How a small helical binder meets a mixed polar and nonpolar patch on a CHRD domain

The target is a CHRD domain-containing protein from a Vulcanimicrobiota bacterium, and the binder is a ninety-residue minibinder. The site poses a familiar chemical problem: greasy side chains sit right beside polar ones. A binder has to cover the nonpolar surface without leaving the polar groups next to it short of partners. Every structure and every outcome below is computed by a prediction model, and none has been tested at the bench.

The target sequence, numbered from its first residue: MPAAAATSTLTVTLSQQNSSGESGSAVLTQKGADVEVVIALKGAPATAQPAHVHDGTCADLKGVAYPLSNVVGGKSTTTIKGVTIDQLLKGPYAINVHESAADLGKYVACGGITAPSSM

The starting binder, numbered the same way: VIEYFDETELETMFNFAYYEYRTGQKPNLSGEKYTSPEYKRLYKRVLEEFARKFKGLSDEEADKYFMTHQEELIEEFKEEQRRKEEEKKQ

The two are predicted to dock like this:
């Protein structure tokens, strides 16, 4: 039996990138056929910061798999339709927040979508 | 066509297009929806809107406008696309 086979919530730690001072969490909640993603960052500016679920890991981010709503004042809420947390755990997927639309290559917060440690 | 994309998808499309407009570099996208003709058509129209709207602005002026008026830009774009679609049905 795989752990988290029927995962209803998952917290992803978002660690600062590039000395941004931005860190916090993304809480994923299974809402029927959809997943709600709530990002909360401390140290974030009031300006909009693009956010996405990427293929890959924080060390090797690949293309954007699912868009997320911009992080504004450290907050973002998105519903990803037609996906389960279990599917997101198969990855690798990472949640990444970018500095701004003018500089998508500068990352400010990132966390891999992985199962919590069991035991 | 505009109705195929929700607010988060349009917001992200605008971010990608603004990045490309500003830097000349394409964003790194995966997933079948980013290759669809509908997405590509709207994406191209967003780039054209930025070229028109930001003509003559410095990078700093354009960044400030985009960052402070993104919601307005998206709503104006949605209304324009709906109007064009209604004209085609006549």
């Amino acid at each position: 039996m795989p752990a988290a086979a029927a995962t209803s919530t998952l917290t992803v730690t978002l660690s600062q990138q590039n000395s941004s001072g931005e860190s916090g969490s993304a809480v994923l909640t299974q809402k029927g056929a959809d997943v709600e993603v709530v990002i909360a960052l401390k140290g974030a500016p009031a300006t909009a910061q693009p956010a996405h679920v990427h293929d890959g890991t924080c060390a090797d981010l690949k293309g954007v798999a699912y868009p997320l709503s911009n992080v504004v004042g450290g907050k973002s809420t998105t519903t990803i339709k037609g996906v389960t947390i279990d599917q997101l755990l198969k990855g690798p997927y990472a949640i990444n927040v970018h500095e701004s639309a003018a500089d998508l290559g500068k990352y400010v917060a990132c966390g891999g979508i992985t199962a919590p440690s069991s035991m | 066509v505009i109705e195929y994309f929700d607010e988060t998808e349009l917001e992200t499309m605008f971010n990608f297009a603004y990045y490309e407009y500003r830097t000349g570099q394409k964003p790194n996208l995966s997933g079948e929806k980013y290759t669809s003709p509908e997405y590509k058509r709207l994406y191209k129209r967003v780039l054209e809107e930025f070229a028109r709207k930001f003509k003559g602005l410095s990078d700093e002026e354009a960044d400030k406008y985009f960052m402070t008026h993104q919601e307005e830009l998206i709503e104006e774009f949605k209304e324009e696309q709906r109007r064009k679609e209604e004209e085609k049905k006549q």

On the target, P67, L68, V64, A101, A102 and L104 supply most of the nonpolar surface, while H52, D55, S69 and N70 supply polar partners. The starting binder meets them mainly with its first helix, which carries T8, E11, T12, N15, F16, Y18, Y19 and R22. The loop after it brings N28, L29 and S30 alongside the target's G63 and V64, and the third helix adds F66 and Q70. Each design below changes the current lead, which at first is this starting binder.

The first design makes one change, T8N. T8 lies near the start of helix 1, where it rests against the target's P67 and L68 and hydrogen-bonds to S69. For the T8N variant, the predicted binding affinity declines sharply, and the starting binder stays the lead. N8 keeps the hydrogen bond to S69 but loses P67 and L68. A likely reason is that threonine offers a methyl group to this nonpolar pair, whereas asparagine's side chain ends in a polar amide.

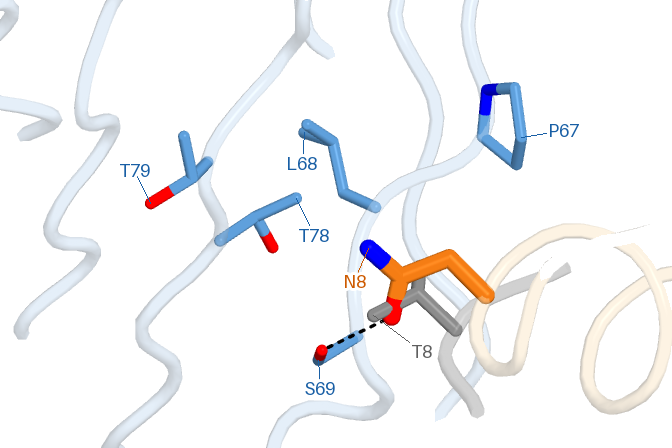
Close-up of T8N, with the old side chain gray, the new one orange, and the target's P67, L68, S69, T78 and T79 blue. Only one of the repeated predictions is pictured each time, with dashes for its possible hydrogen bonds; the discussion ignores those that don't recur across predictions.

The next design is Y19R. Y19 sits further along helix 1, with its ring against the target's L104. The predicted effect of Y19R on binding is negative, a plain loss, so the lead does not change. R19 still reaches L104, the binder's Y34 picks up P67, and S30 lets go of G63. Arginine's charge probably suits a leucine less well than tyrosine's aromatic ring does.

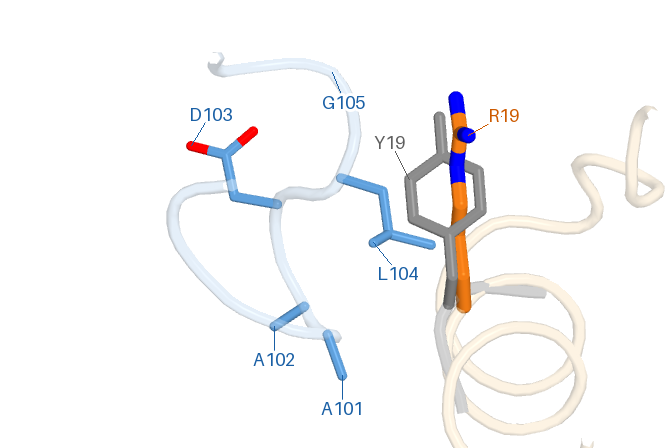
Close-up of Y19R, old side chain gray and new one orange, beside the target's A101, A102, D103, L104 and G105.

Now four changes arrive together: T8D, T12F, Y19F and N28E. T8 touches P67, L68 and S69; T12, one turn along the helix, touches P67; Y19 touches L104; and loop residue N28 lies against G63 and shares a backbone-to-backbone hydrogen bond with V64. Predicted outcome for the four together: a plain loss of affinity, and the lead stays put. F12 reaches H52 and V64 as well as P67, and F19 keeps L104. D8, however, holds only S69, E28 has no lasting contact, and S30 loses its links to D55, G63 and V64. The added aromatic contact evidently does not make up for the rest, though the four changes cannot be told apart.

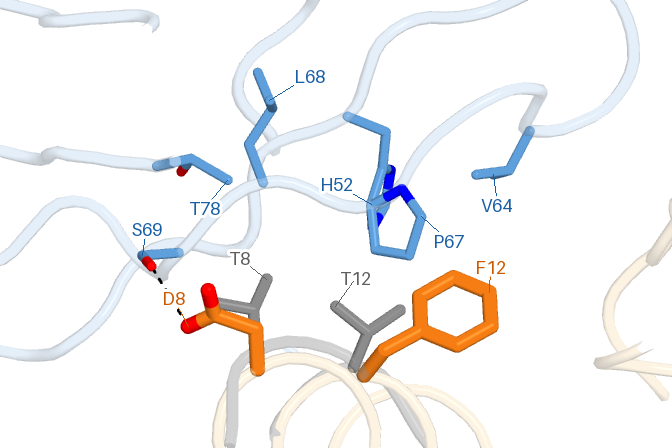
Close-up of T8D and T12F, old side chains gray and new ones orange, with the target's H52, V64, P67, L68, S69 and T78.

The following design combines Y18G, N28P, Y65Q and H69Y. Y18 lies on A101 and A102, and N28 makes the loop contacts just described. Y65 and H69, both on helix 3, have no lasting contact with the target. For this variant, the predicted binding affinity declines sharply, and the lead is kept. The model does not settle on a placement for the binder, so there are no new contacts to read. Replacing Y18 with glycine removes a whole aromatic side chain, which may contribute, but nothing here isolates it.

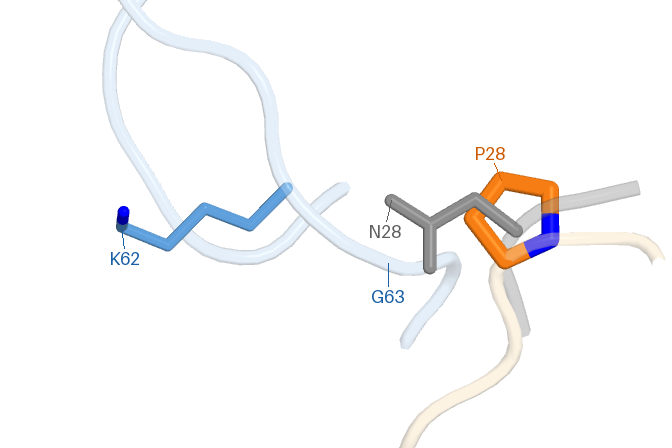
Close-up of N28P, old side chain gray and new one orange, near the target's K62 and G63.

N15W is a single change in the middle of helix 1. N15 fits against P50 and A101 and hydrogen-bonds to N70. The predicted effect of N15W on binding is strongly negative, and the lead is unchanged. Again the model finds no reliable placement. Tryptophan is far bulkier than asparagine, so it may simply be too large for this spot.

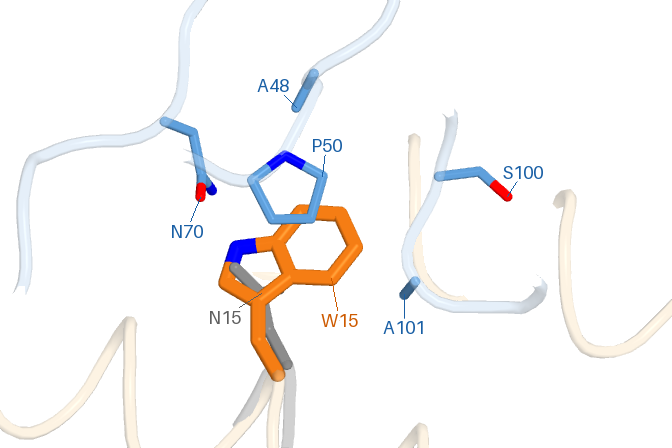
Close-up of N15W, old side chain gray and new one orange, with the target's A48, P50, N70, S100 and A101.

Another group of four follows: T8N, E11S, Y18N and N28Y. T8, Y18 and N28 have the contacts given above, while E11 lies along N70 and hydrogen-bonds both to its side chain and to its backbone. Predicted outcome for this group: a large loss of affinity, with the lead retained. No dependable placement emerges. T8N alone is already predicted to cost a great deal, so the result is no surprise, but the share due to the other three is unknown.

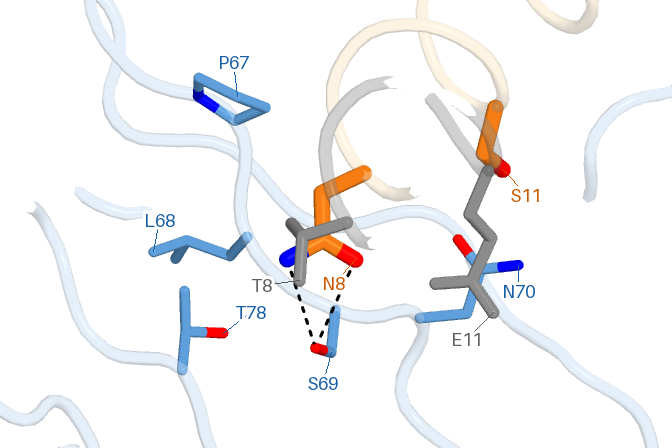
Close-up of T8N and E11S, old side chains gray and new ones orange, with the target's P67, L68, S69, N70 and T78.

The next design pairs F16I with Y19R. F16 covers H52 and V64 from helix 1, and Y19 covers L104. For the F16I and Y19R variant, the predicted binding affinity declines sharply, so the lead stands. I16 keeps V64 but loses H52, and R19 keeps L104. Y34 gains P67 and D63 gains A102, while E11 no longer lies against N70 and S30 leaves G63. Y19R alone gave a smaller predicted loss from the same lead, which suggests that F16I adds harm here, perhaps because isoleucine has no aromatic ring to set against the histidine.

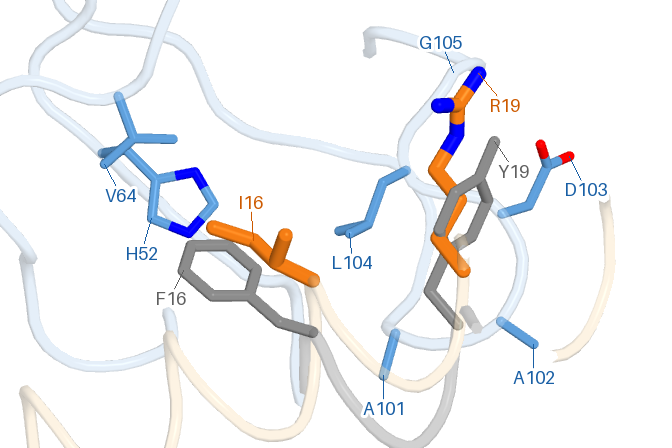
Close-up of Y19R and F16I, old side chains gray and new ones orange, with the target's H52, V64, A101, A102, D103, L104 and G105.

N28P now comes alone. N28 touches G63 and pairs backbone to backbone with V64. The predicted effect of N28P on binding is positive, a plain gain, and the design becomes the current lead. P28 now lies against L104, F16 reaches L104 too, and Y19 spreads onto A101 and A102. The price is S30's set of contacts with D55, G63 and V64. Proline's nonpolar ring probably suits L104 better than a polar asparagine would. The earlier group containing N28P therefore more likely failed because of its other changes.

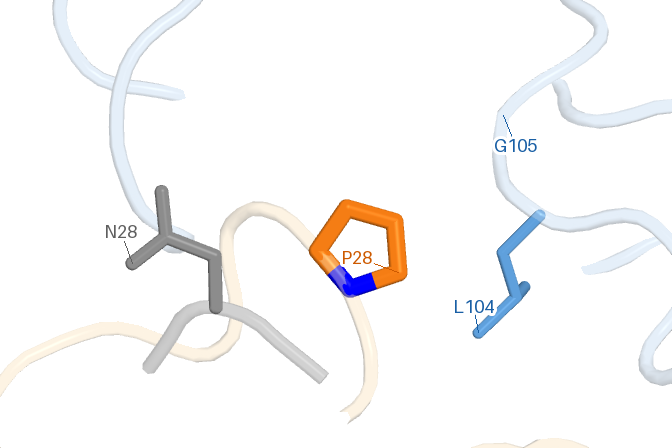
Close-up of N28P with the old binder laid onto the new pose, old side chain gray and new one orange, beside the target's L104 and G105.

From this lead, four changes are made: Y19R, R22I, P28V and F66Y. Y19 now covers A101, A102, D103 and L104; R22 touches A102; P28 touches L104; and F66, on helix 3, touches A101. Predicted outcome for the four: a large loss of affinity, and the N28P design remains the lead. The model gives no trustworthy placement. Putting a charge at 19 among these mostly nonpolar neighbors may be part of the cause, but the other changes are not separated from it.

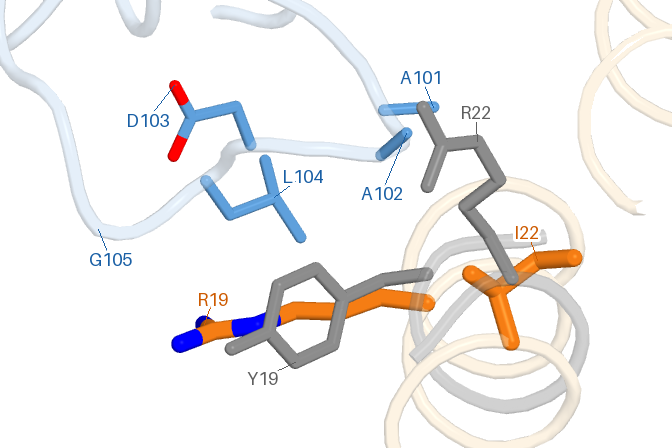
Close-up of Y19R and R22I, old side chains gray and new ones orange, with the target's A101, A102, D103, L104 and G105.

M67E changes one residue on helix 3, where M67 rests against T47 and S100. For the M67E variant, the predicted binding affinity holds steady, and the change is not carried forward. E67 is only marginally in contact with the same two residues. The partners here are polar, and binding seems to depend little on this methionine's contact with them.

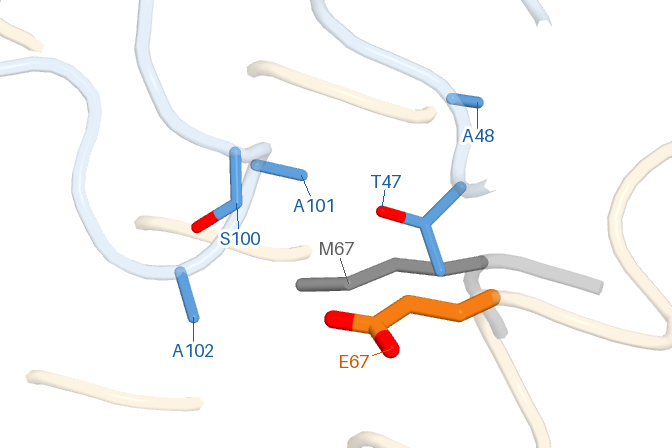
Close-up of M67E, old side chain gray and new one orange, with the target's T47, A48, S100, A101 and A102.

E11Q and F16L are tried next as a pair. E11 lies along N70 and hydrogen-bonds to its backbone; F16 covers H52, V64 and L104. The predicted effect of E11Q with F16L on binding is strongly negative, and the lead holds. Q11 keeps the hydrogen bond, but L16 has only faint contact with V64 and L104. Y19 leaves A101 and A102, and P28 leaves L104. In return D6 forms a salt bridge with K81, P28 pairs with V64's backbone, and S30 bonds to D55. The lost nonpolar contact may outweigh these polar gains.

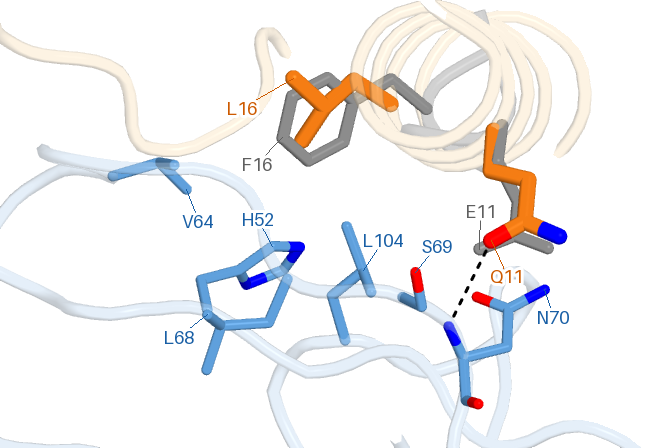
Close-up of E11Q and F16L, old side chains gray and new ones orange, with the target's H52, V64, L68, S69, N70 and L104.

The next design joins E11Q, N15L, Y19V and T68A. E11 holds N70; N15 touches P50 and A101 and bonds to N70; Y19 covers A101 through L104; and T68, on helix 3, only grazes T47. Predicted outcome for the set: a large loss of affinity, with no change of lead. No reliable placement is found. Leucine at 15 cannot hydrogen-bond to N70 through its side chain, and valine at 19 is much smaller than tyrosine; either could matter.

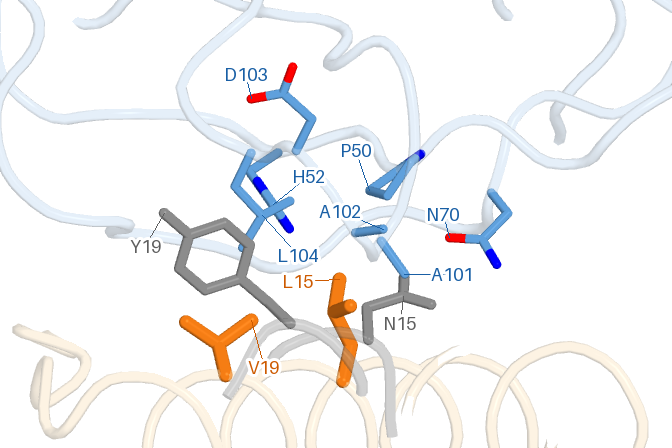
Close-up of N15L and Y19V, old side chains gray and new ones orange, with the target's P50, H52, N70, A101, A102, D103 and L104.

V46A and H69F both fall away from the interface, on helices 2 and 3, and neither original residue has a lasting contact with the target. For the V46A and H69F variant, the predicted binding affinity improves plainly, and both changes enter the new lead. The new residues do not touch the target either. The one shift is that M67 trades T47 and S100 for A48. The contacts do not explain the gain, nor do they say which change brings it.

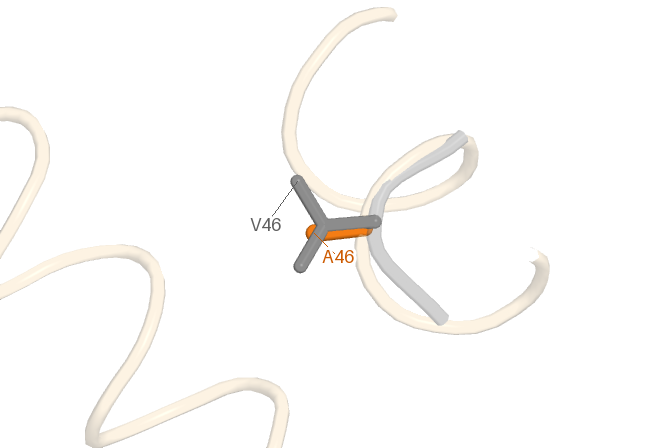
Close-up of V46A, old side chain gray and new one orange, with no target residue close enough to be drawn.

Four changes are now made to this lead: E11Q, R22K, S30G and Q70L. E11 holds N70 as before, R22 touches A102, S30 is only just in reach of V64, and Q70 hydrogen-bonds to N70 from helix 3. The predicted effect of the set on binding is strongly negative, so the lead is kept. Q11 reproduces E11's contacts and G30 those of S30, but K22 and L70 have none that last. L29 gains Y107. The lost contacts fit a decline, yet they do not show which change drives it.

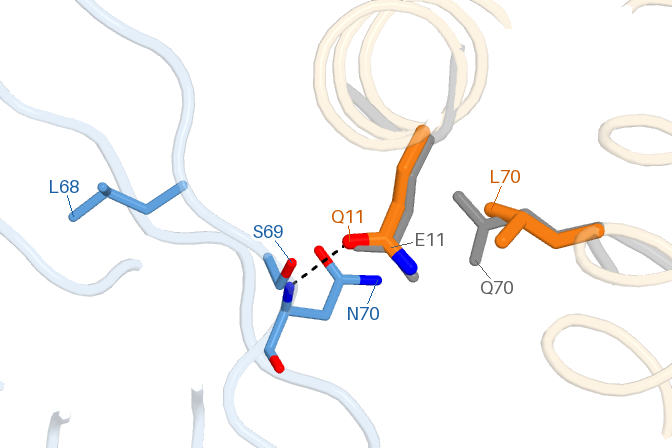
Close-up of E11Q and Q70L, old side chains gray and new ones orange, with the target's L68, S69 and N70.

E11Q returns with N15D. E11 and N15 both engage N70, and N15 also fits against P50 and A101. Predicted outcome for E11Q with N15D: no real change in affinity, and the lead stays as it was. Both new residues keep all the contacts of the old ones, which fits two swaps of similar size that remain polar. Q70 loses its bond to N70 without a predicted penalty, so that loss alone is a weak explanation for the preceding result.

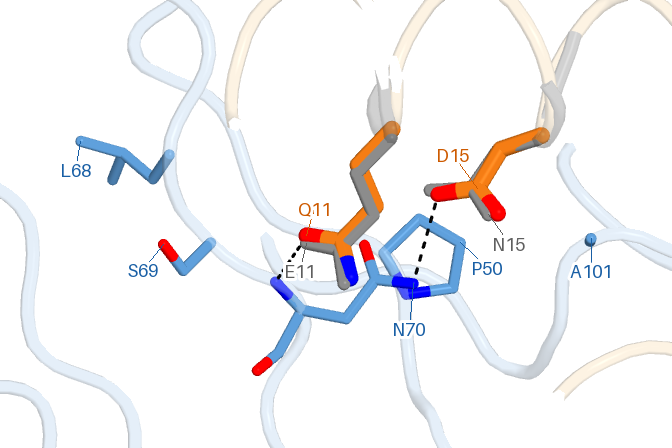
Close-up of N15D and E11Q, old side chains gray and new ones orange, with the target's P50, L68, S69, N70 and A101.

The next design has N15Q and L29F. N15 has the contacts just given; L29, in the loop, touches H54, L61 and K62 and pairs backbone to backbone with V64. For the N15Q and L29F variant, the predicted binding affinity declines sharply, and the lead survives. Q15 keeps its old partners and adds a hydrogen bond to H52, whereas F29 retains only H54. T8 loses S69 and Q70 loses N70. The bulkier phenylalanine may fit the loop's place poorly, although the two changes are not separated.

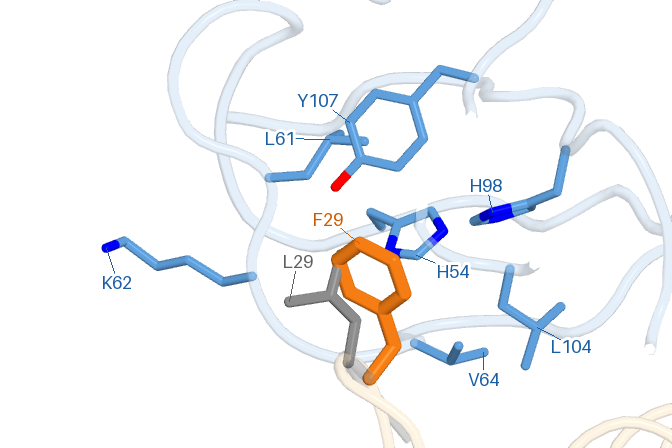
Close-up of L29F, old side chain gray and new one orange, with the target's H54, L61, K62, V64, H98, L104 and Y107.

T12E comes with Y19R. T12 rests on P67, and Y19 on A101, A102 and L104. The predicted effect of the pair on binding is strongly negative, and the lead does not move. The model again settles on no placement. Arginine at 19 has now accompanied a predicted loss in every design that includes it, consistent with a poor match to nonpolar neighbors; what T12E adds is unclear.

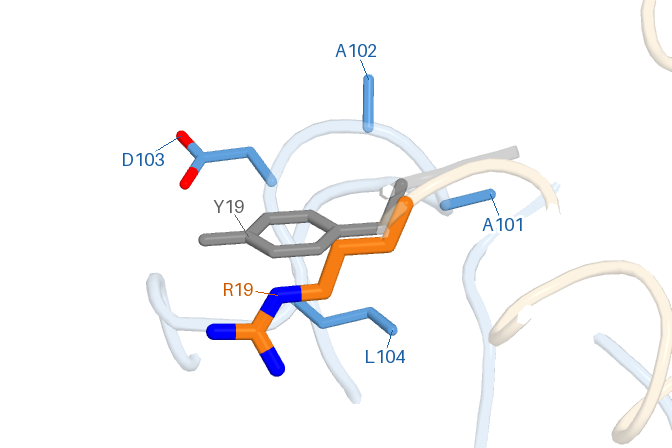
Close-up of Y19R, old side chain gray and new one orange, with the target's A101, A102, D103 and L104.

The last design combines E11Q, T12D, F16L and P27I. E11 holds N70, T12 rests on P67, F16 covers H52, V64 and L104, and P27, in the loop, only brushes L104. Predicted outcome for the four: a plain gain of affinity, and all of them are carried into the lead. Q11 keeps its contacts, and D12 adds a hydrogen bond to H52 while staying on P67. L16 has only slight contact with L104, but I27 now lies firmly against it. Y18 touches A102, and P28 and L29 both engage V64, giving up L104 and the H54 and L61 pair respectively. A polar partner for H52 and a nonpolar one for L104 may offset the weaker contact at 16, but no design isolates any of the four.

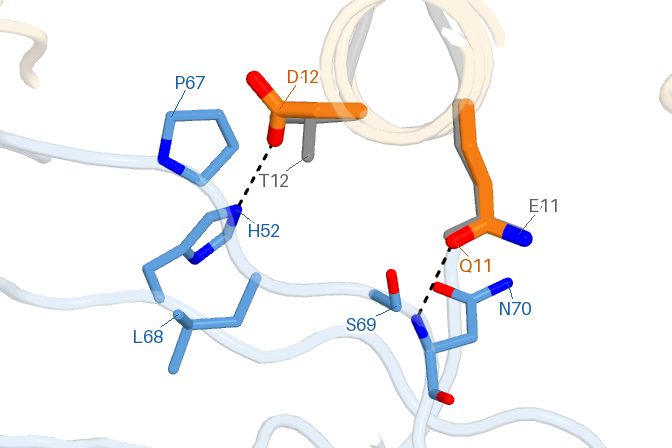
Close-up of E11Q and T12D, old side chains gray and new ones orange, with the target's H52, P67, L68, S69 and N70.

That last design is the overall best, predicted to bind far better than the starting binder. It carries E11Q, T12D, F16L, P27I, N28P, V46A and H69F.

The final binder sequence: VIEYFDETELQDMFNLAYYEYRTGQKIPLSGEKYTSPEYKRLYKRALEEFARKFKGLSDEEADKYFMTFQEELIEEFKEEQRRKEEEKKQ

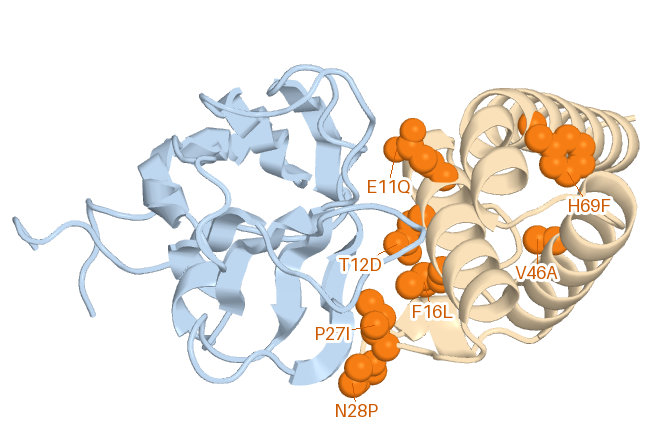
The whole final complex, target pale blue and binder pale orange, with the side chains that differ from the start shown as orange spheres.

What does this target want from a binder? The predictions favor a first helix that alternates small polar contacts with nonpolar cover. At 8, threonine serves both P67 with L68 and S69, and asparagine alone is costly. At 11, glutamine can stand in for glutamate and still hold N70. At 15, a compact polar residue, asparagine or aspartate, suits the space between P50, A101 and N70; tryptophan is strongly disfavored. At 12, aspartate can reach H52 while keeping P67, though its benefit is known only in company.

The predictions also favor tyrosine at 19 over arginine, alongside A102 and L104, and Y18 makes similar contact nearby. In the loop, proline at 28 helps by itself, and isoleucine at 27 belongs to the best combination. Position 16 depends on its surroundings: leucine appears in both a large predicted loss and the final gain, so it is best judged together with whatever else covers L104. Position 67 tolerates change, and the gain from V46A with H69F is a reminder that residues away from the interface can matter for reasons the contacts do not reveal. What to avoid, on this evidence, is charge at 19, great bulk at 15, and giving up the nonpolar contact at 8 merely because a hydrogen bond survives.